# Editing a nanobody against a Xanthomonas diguanylate cyclase

The target was a diguanylate cyclase from Xanthomonas.

Target sequence: MMRQLEYRASHDVLTALPNRREAERVLQQWLDEAQAGGAPLALALADIDHFKRINDAHGHEVGDAVLRAVGEVLADQEHAHCFAARHGGEEFLLAVTGLEAAHARALFEQQRQRLGTIAIAADEATVQCTASMGMAMSNEAHSRRELLALADRRLYHAKRQGRDRLIDQ

Starting nanobody, numbered sequentially along the chain: EVQLQESGGGLVQAGGSLRLSCAASGRIPNIRRLGWFRQAPGKEREFVAEIYRSINVTYYADSVKGRFTISRDNAKNTVYLQMNSLKPEDTAVYYCAAKERGVPGWGYWGQGTQVTVSS

Backbone model:
């Protein structure tokens, strides 16, 4: 009972990923460790490209199926200290500790490419999507808020450059 | 425990096609992904392709995109690798692998099947 209540308070029902509150708690903990001389933290913010168009064209049931599939992809651990969360409606947060920037980028890019292969049947159509990502490293920011803002700015840049890409600079 | 058995390897001319199969048995519901790796003589084992068991998601190494297709038949607990437009550099032992839900890394491996592409 207590474990079930804690789970529901920390996880998104649709995707089964950690929710925004849990993501902020984990990020603060990992950033504190990095700033104390521990393992570096890499953060990415991701948006599902054109998600509104998916809902408009195919309905919210199909949109929810896309978000559930995103949850399945992002929940899978590639490394021991990986974390993913639903940060907003179609926005997701990825984090990893213990990897240098190039390796963390490769890990986030692999996840981005997996998301691009999602295929959901919708009547006579197959619905596919891509994701845009912005990435930031702990050594580029002094606070959790600053780190998130940097990743968010790079996510915005990814969208402006044509979406379906990861920006880390 | 999960056991994996590959089949379908052989000798084929460049430009040809081959289809590999991998039958899985044991604790299948614990498996999230099935995939193919390969190892050429004198080289490290490299990732080829993967497919999720419960959703339509695949991922391919750049070297095989557009030529190889991974698919699955969940009723038979079998994963397939359709290899088209084969090149001599595709020559390798091909391994089926399985990744358990919630566990980093690929924990289960088959014994491998040889694919040889002649020029």
């Amino acid at each position: 009972m207590m474990r079930q209540l804690e789970y529901r308070a920390s996880h998104d029902v649709l995707t089964a990923l950690p929710n925004r509150r849990e993501a902020e708690r984990v990020l603060q903990q990992w950033l504190d460790e990095a700033q104390a001389g521990g393992a570096p933290l890499a953060l990415a913010l991701a948006d599902i490209d054109h998600f509104k168009r998916i809902n408009d064209a195919h309905g919210h049931e199909v949109g929810d199926a896309v978000l559930r599939a995103v949850g399945e992809v992002l929940a899978d651990q590639e490394h021991a200290h990986c974390f993913a969360a639903r940060h907003g409606g179609e926005e997701f947060l990825l984090a990893v500790t213990g990897l240098e920037a190039a390796h963390a980028r490769a890990l986030f890019e692999q996840q981005r490419q997996r998301l691009g292969t999602i295929a959901i049947a919708a009547d006579e159509a197959t619905v596919q999507c891509t994701a845009s990502m912005g990435m930031a490293m702990s050594n580029e920011a002094h606070s959790r808020r600053e780190l998130l803002a940097l990743a968010d700015r790079r996510l915005y840049h990814a969208k402006r450059q044509g979406r379906d890409r990861l920006i880390d600079q | 425990e999960v056991q994996l058995q590959e089949s379908g390897g052989g000798l084929v001319q460049a430009g040809g096609s081959l289809r590999l199969s991998c039958a899985a048995s044991g604790r299948i519901p614990n498996i999230r992904r099935l995939g193919w790796f390969r190892q050429a003589p004198g080289k490290e084992r490299e990732f080829v392709a993967e497919i999720y068991r419960s959703i339509n998601v695949t991922y391919y190494a750049d070297s095989v995109k557009g030529r190889f297709t991974i698919s699955r038949d969940n009723a038979k607990n079998t994963v397939y690798l359709q290899m088209n437009s084969l090149k001599p550099e595709d020559t390798a032992v091909y391994y089926c692998a399985a990744k358990e839900r919630g566990v980093p890394g690929w924990g289960y491996w088959g014994q491998g099947t040889q694919v040889t592409v002649s020029s």

All structures and binding changes below were computed, and none was measured at the bench.

## Mutant 1: R32I, E50R, P104K

Together, R32I, E50R and P104K were predicted to weaken binding greatly, so the starting nanobody remained the template, the best design so far. In the template, R32 in CDR1 formed a salt bridge with target E72, E50 in CDR2 formed one with target R114, and P104 in CDR3 grazed a target loop. The mutant could not be placed reliably, leaving its contacts unknown. Removing two complementary charges was a plausible cause, though no edit was tested alone.

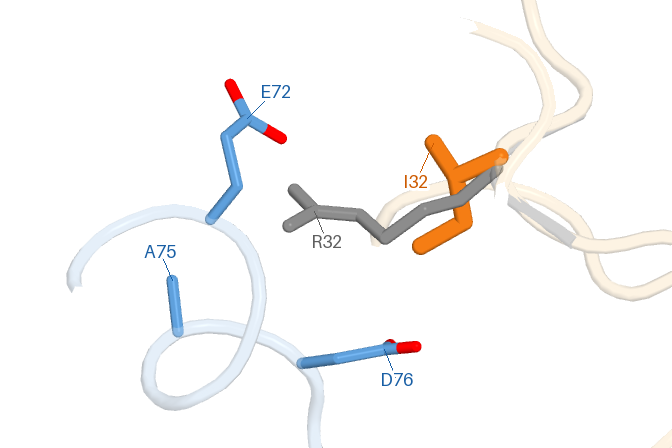
R32I overlaid on the template's pose near target E72, A75 and D76, with the old side chain gray, the new one orange and target residues blue. Here and below, any dashes link polar atoms that lie close in one sampled model; the text counts only contacts that most of the models share.

## Mutant 2: R33K, E50Y, Y59T

With R33K, E50Y and Y59T, the modelled interface improved, and this mutant became the template. K33 in CDR1 kept the arginine's salt bridges to target D76 and E78. Y50 replaced the salt bridge to target R114 with a hydrogen bond, while T59 in CDR2 gave up the tyrosine's contacts with target Q110, Q113 and R114.

Elsewhere, binder R32 gained contact with target A75 and binder Y52 with target D76, while binder N56 and V57 lost target A119 and V73, respectively. A closer fit around target D76 may have outweighed the losses, but the credit belonged to the combination.

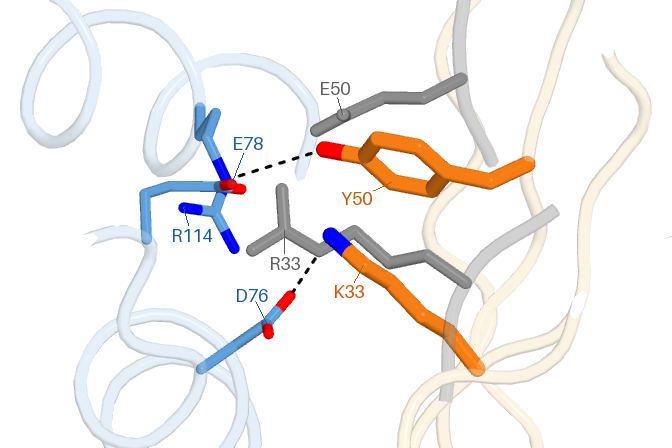
R33K and E50Y beside target D76, E78 and R114.

## Mutant 3: Y50E

The reversal Y50E was predicted to strengthen binding and was carried forward. The glutamate restored the salt bridge to target R114 in place of the tyrosine's hydrogen bond, although binder Y52 lost a hydrogen bond to that arginine. A negative charge appeared to suit this positive partner better than a neutral ring did. This suggested that the previous mutant had advanced despite E50Y: a favorable combination can hide an unfavorable edit.

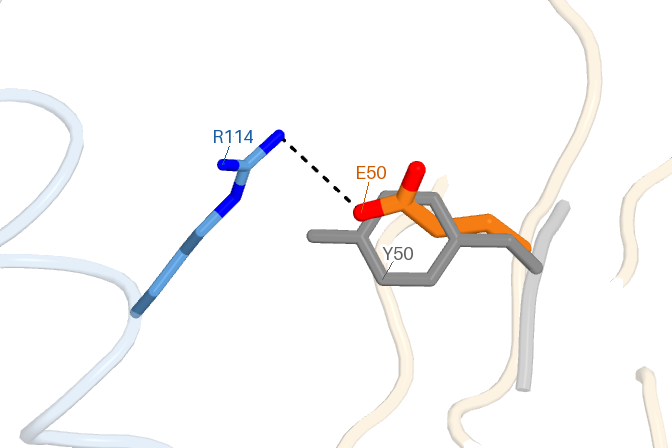
Y50E beside target R114.

## Mutant 4: I55V, T59F

The CDR2 pair I55V and T59F came out ahead in the prediction, and both entered the template. V55 rested against target A69 and E72, as the isoleucine had. Whereas T59 had hardly reached target R114, F59 lay against both Q113 and R114 on that helix, whose long side chains can offer a ring a broad surface.

Binder Y52, N56 and T58 also gained contacts with target R114, A119 and T117, respectively, while binder S54 lost a hydrogen bond to target E72. The ring was the more obvious explanation, but its effect was not separated from that of I55V.

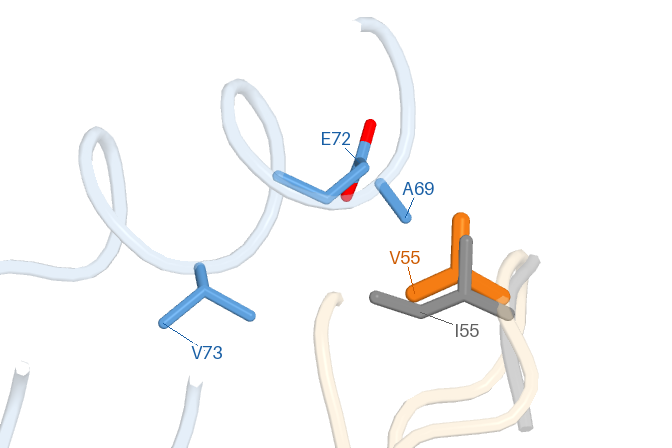
I55V near target A69, E72 and V73.

## Mutant 5: Y52D

Y52D was predicted to destabilize the complex severely and was dropped. The CDR2 tyrosine had spanned target V73, D76 and R114 and hydrogen-bonded to D76. No dependable placement emerged for the mutant. Aspartate probably failed to fill the ring's space, and its charge may have been repelled by target D76 even with the target's positive R114 nearby.

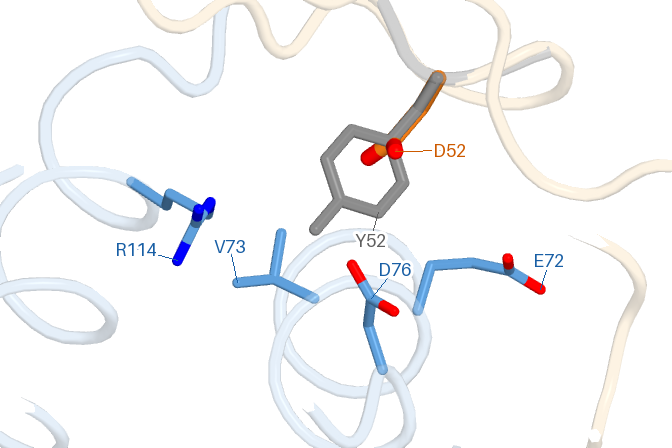
Y52D overlaid on the template's pose among target E72, V73, D76 and R114.

## Mutant 6: F59N

F59N made the nanobody less likely to bind, by the model, so the template kept F59. The asparagine made a hydrogen bond to target T117 but surrendered the ring's packing against target Q113 and R114. Binder E50 also lost its salt bridge to target R114, binder Y52 its packing there, and binder R32 its hydrogen bond to the backbone of target E72. One new polar contact apparently could not repay these losses.

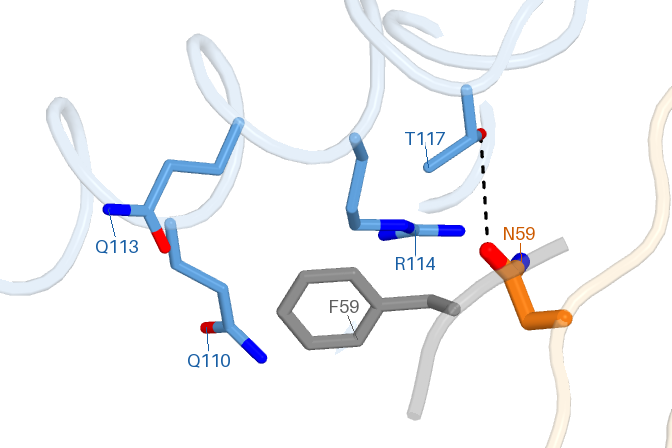
F59N beside target Q110, Q113, R114 and T117.

## Mutant 7: T58P, F59L

The modelled interface deteriorated sharply with T58P and F59L, and neither was kept. P58 preserved the backbone hydrogen bond to target T117, but L59 only brushed target R114, where the ring had covered it and Q113. Binder Y52 and P104 lost packing against target R114 and A80, respectively, though binder S54 regained its bond to target E72. Leucine may have fitted the helix poorly, or proline may have strained CDR2; the pair could not distinguish these possibilities.

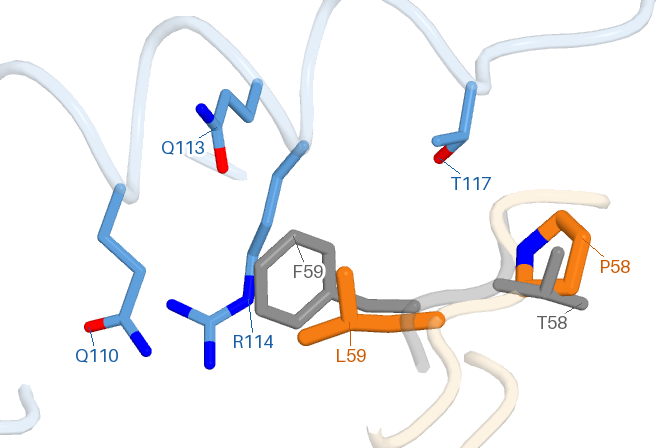
F59L and T58P near target Q110, Q113, R114 and T117.

## Mutant 8: V57I

V57I came out behind in the prediction, leaving the template unchanged. The CDR2 valine had nestled against target V73 and I118. Isoleucine kept the latter contact but touched target A69 instead of V73. Several contacts appeared elsewhere, yet binder N56 lost its backbone pairing and packing with target A119, and binder Y52 traded packing on target R114 for a hydrogen bond. One extra carbon may have been enough to displace the neighboring backbone.

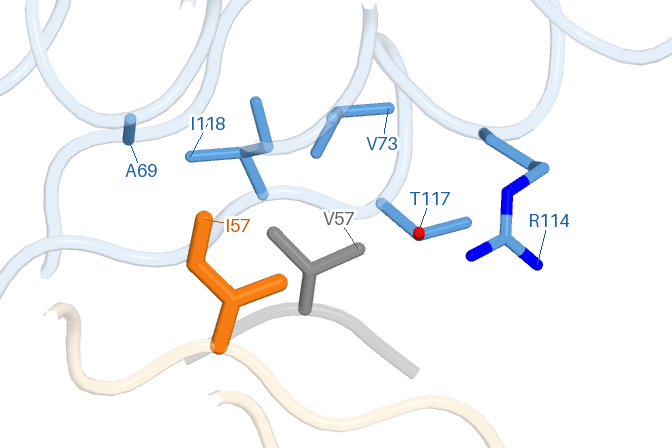
V57I among target A69, V73, R114, T117 and I118.

## Mutant 9: F59Q, R101H

Combining F59Q with R101H was predicted to weaken binding substantially, and the mutant was discarded. Q59 merely skimmed the target helix on which the ring had rested. In CDR3, the shorter and mostly neutral H101 lost the arginine's salt bridge to target E72. Either loss could have mattered, and a new salt bridge from binder K99 to target E78 evidently did not compensate.

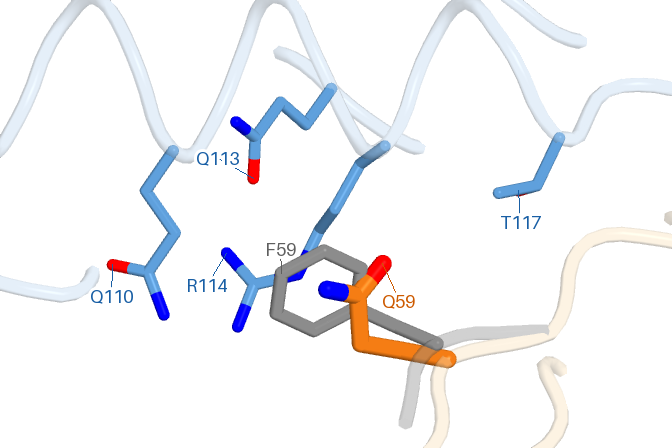
F59Q beside target Q110, Q113, R114 and T117.

## Mutant 10: R101D

On its own, R101D left the nanobody far less likely to bind, by the model, and R101 stayed. The salt bridge to target E72 vanished, and the aspartate found no lasting partner, although binder P104 gained contact with target H79. This single edit suggested that position 101 benefited from a long, positive side chain facing the target's glutamate.

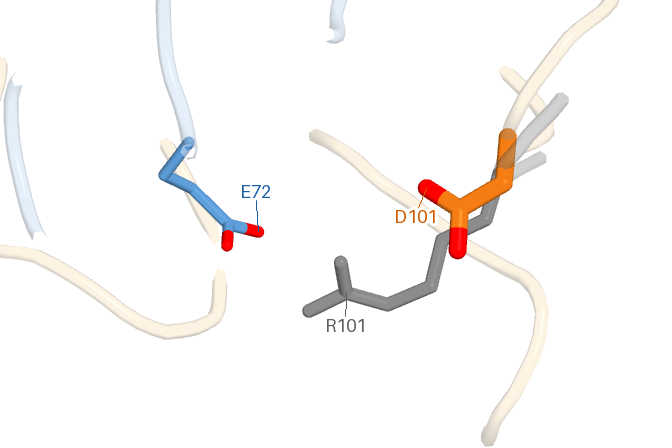
R101D near target E72.

## Mutant 11: R32S

R32S fell far behind the template in the prediction and was not retained. Arginine had formed a salt bridge with target E72, hydrogen-bonded to that residue's backbone and lain along target A75 and D76. Serine made only glancing contact with target D76. It probably lacked both the reach and the charge for this acidic patch, and added packing of binder K99 on target D76 did not rescue it.

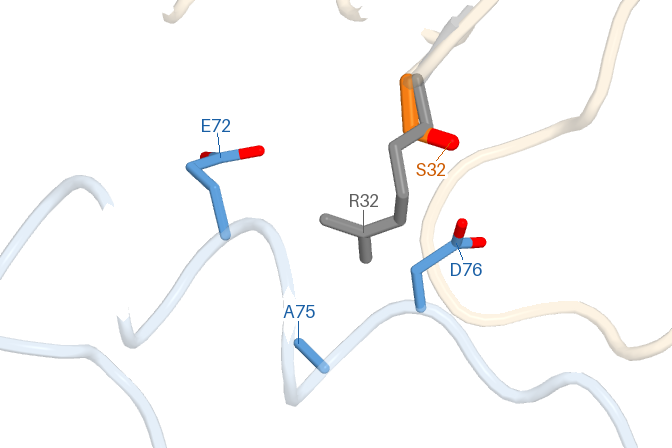
R32S beside target E72, A75 and D76.

## Mutant 12: R32L, N56D, V57R

The edits R32L, N56D and V57R were predicted to destabilize the complex, so the template stood. L32 lay against target E72, A75 and D76 but lacked the arginine's polar bonds. D56 let go of target A119. R57 kept target V73 and bonded to target T117, but lost target I118 and brought a positive charge close to target R114, whose salt bridge with binder E50 disappeared.

The setback was smaller than for R32S alone. Leucine's packing or a new backbone hydrogen bond between binder G102 and target A75 may have softened it, but three simultaneous edits left the cause open.

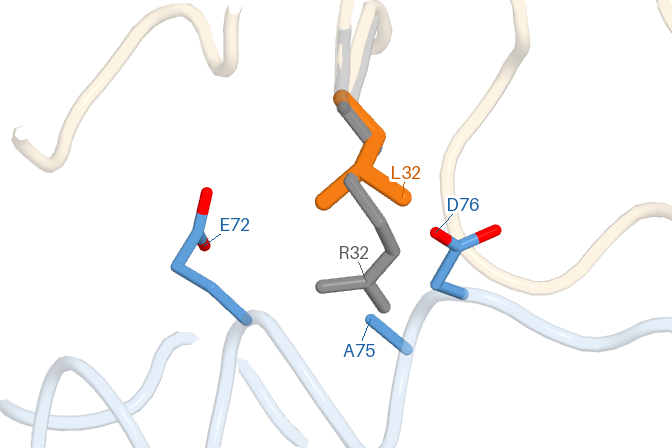
R32L near target E72, A75 and D76, with the template overlaid on the mutant's pose.

## Mutant 13: R32K

With R32K, the modelled interface deteriorated greatly, and the template kept its arginine. Lysine preserved both the salt bridge and the hydrogen bond to the backbone of target E72. It packed against target E72 and D76 rather than A75 and D76, and binder P104 lost target A80. These modest changes did not explain so large a drop. Arginine's broad, flat guanidinium group may have mattered, since charge alone appeared insufficient.

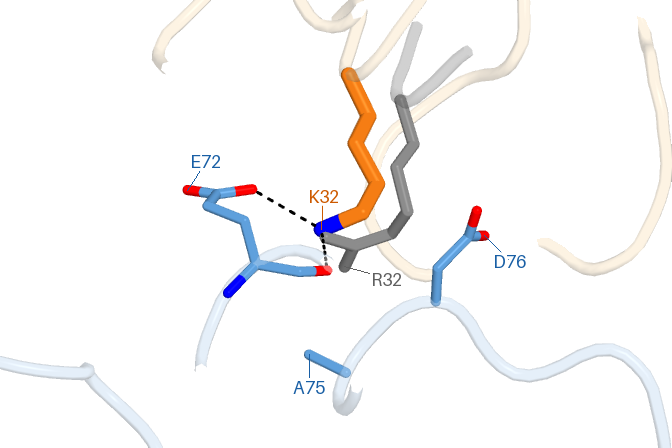
R32K beside target E72, A75 and D76.

## Mutant 14: Y52W, V55T, K99R

Y52W, V55T and K99R together were predicted to weaken binding drastically, and all were dropped. In the template, Y52 sat between target V73, D76 and R114, V55 touched target A69 and E72, and K99 in CDR3 engaged target D76 and the backbone of Q77. The mutant's position was too uncertain to reveal new contacts. Tryptophan might have crowded its site, but the more polar threonine or the bulkier arginine could also have been responsible.

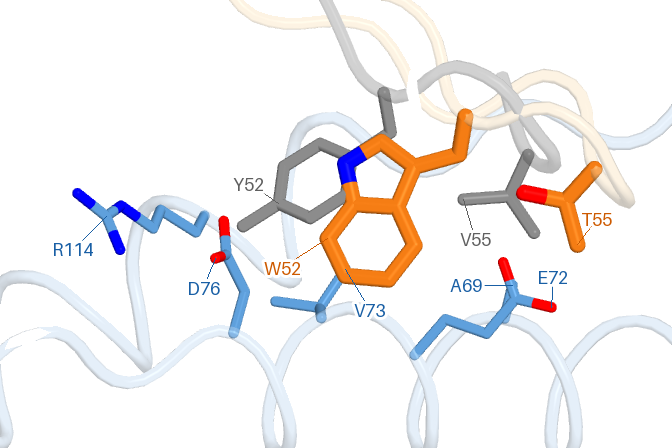
Y52W and V55T among target A69, E72, V73, D76 and R114.

## Mutant 15: V55M

V55M came out behind in the prediction and was set aside. Methionine touched target A69 and E72 just as valine had. However, binder N56 lost its backbone pairing and packing with target A119, and target R114 packed against binder V57 instead of Y52. As with V57I, a larger side chain may have nudged CDR2 out of position.

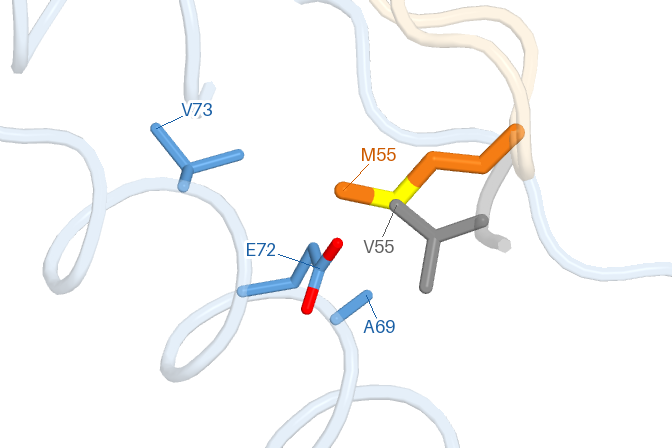
V55M near target A69, E72 and V73.

## The final template and what this target wants

Mutant 4 was the best design overall. It differed from the start by R33K, I55V and Y59F, had a confidently modelled interface and was predicted to bind far better.

Final sequence: EVQLQESGGGLVQAGGSLRLSCAASGRIPNIRKLGWFRQAPGKEREFVAEIYRSVNVTFYADSVKGRFTISRDNAKNTVYLQMNSLKPEDTAVYYCAAKERGVPGWGYWGQGTQVTVSS

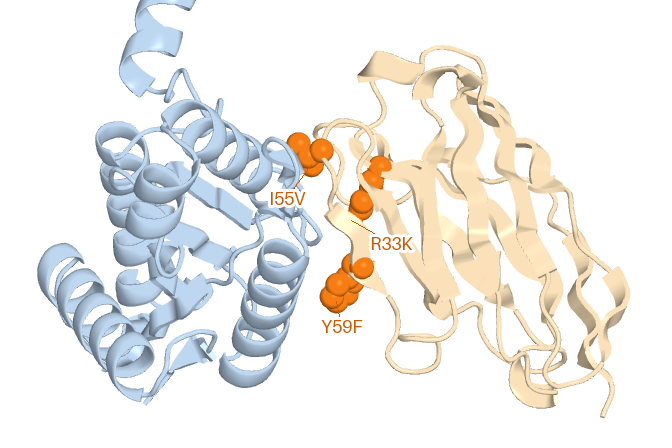
The whole final complex, with the target pale blue, the binder pale orange and the side chains that differ from the start as orange spheres.

The predictions favored positive binder residues facing the target's acidic E72, D76 and E78. Single edits supported arginine at positions 32 and 101, and even lysine was a poor substitute at 32. Binder K33 and K99 added salt bridges, though neither position was edited alone.

Around target R114, the predictions favored a glutamate at binder position 50, a tyrosine at 52 and a phenylalanine at 59. Compact valines at 55 and 57 supplied packing while apparently letting the backbones of binder N56 and T58 bond to target A119 and T117.

The edits to avoid, by the model, were those that put an acid at 52 or 101, replaced R32, swapped the ring at 59 for asparagine or enlarged either valine.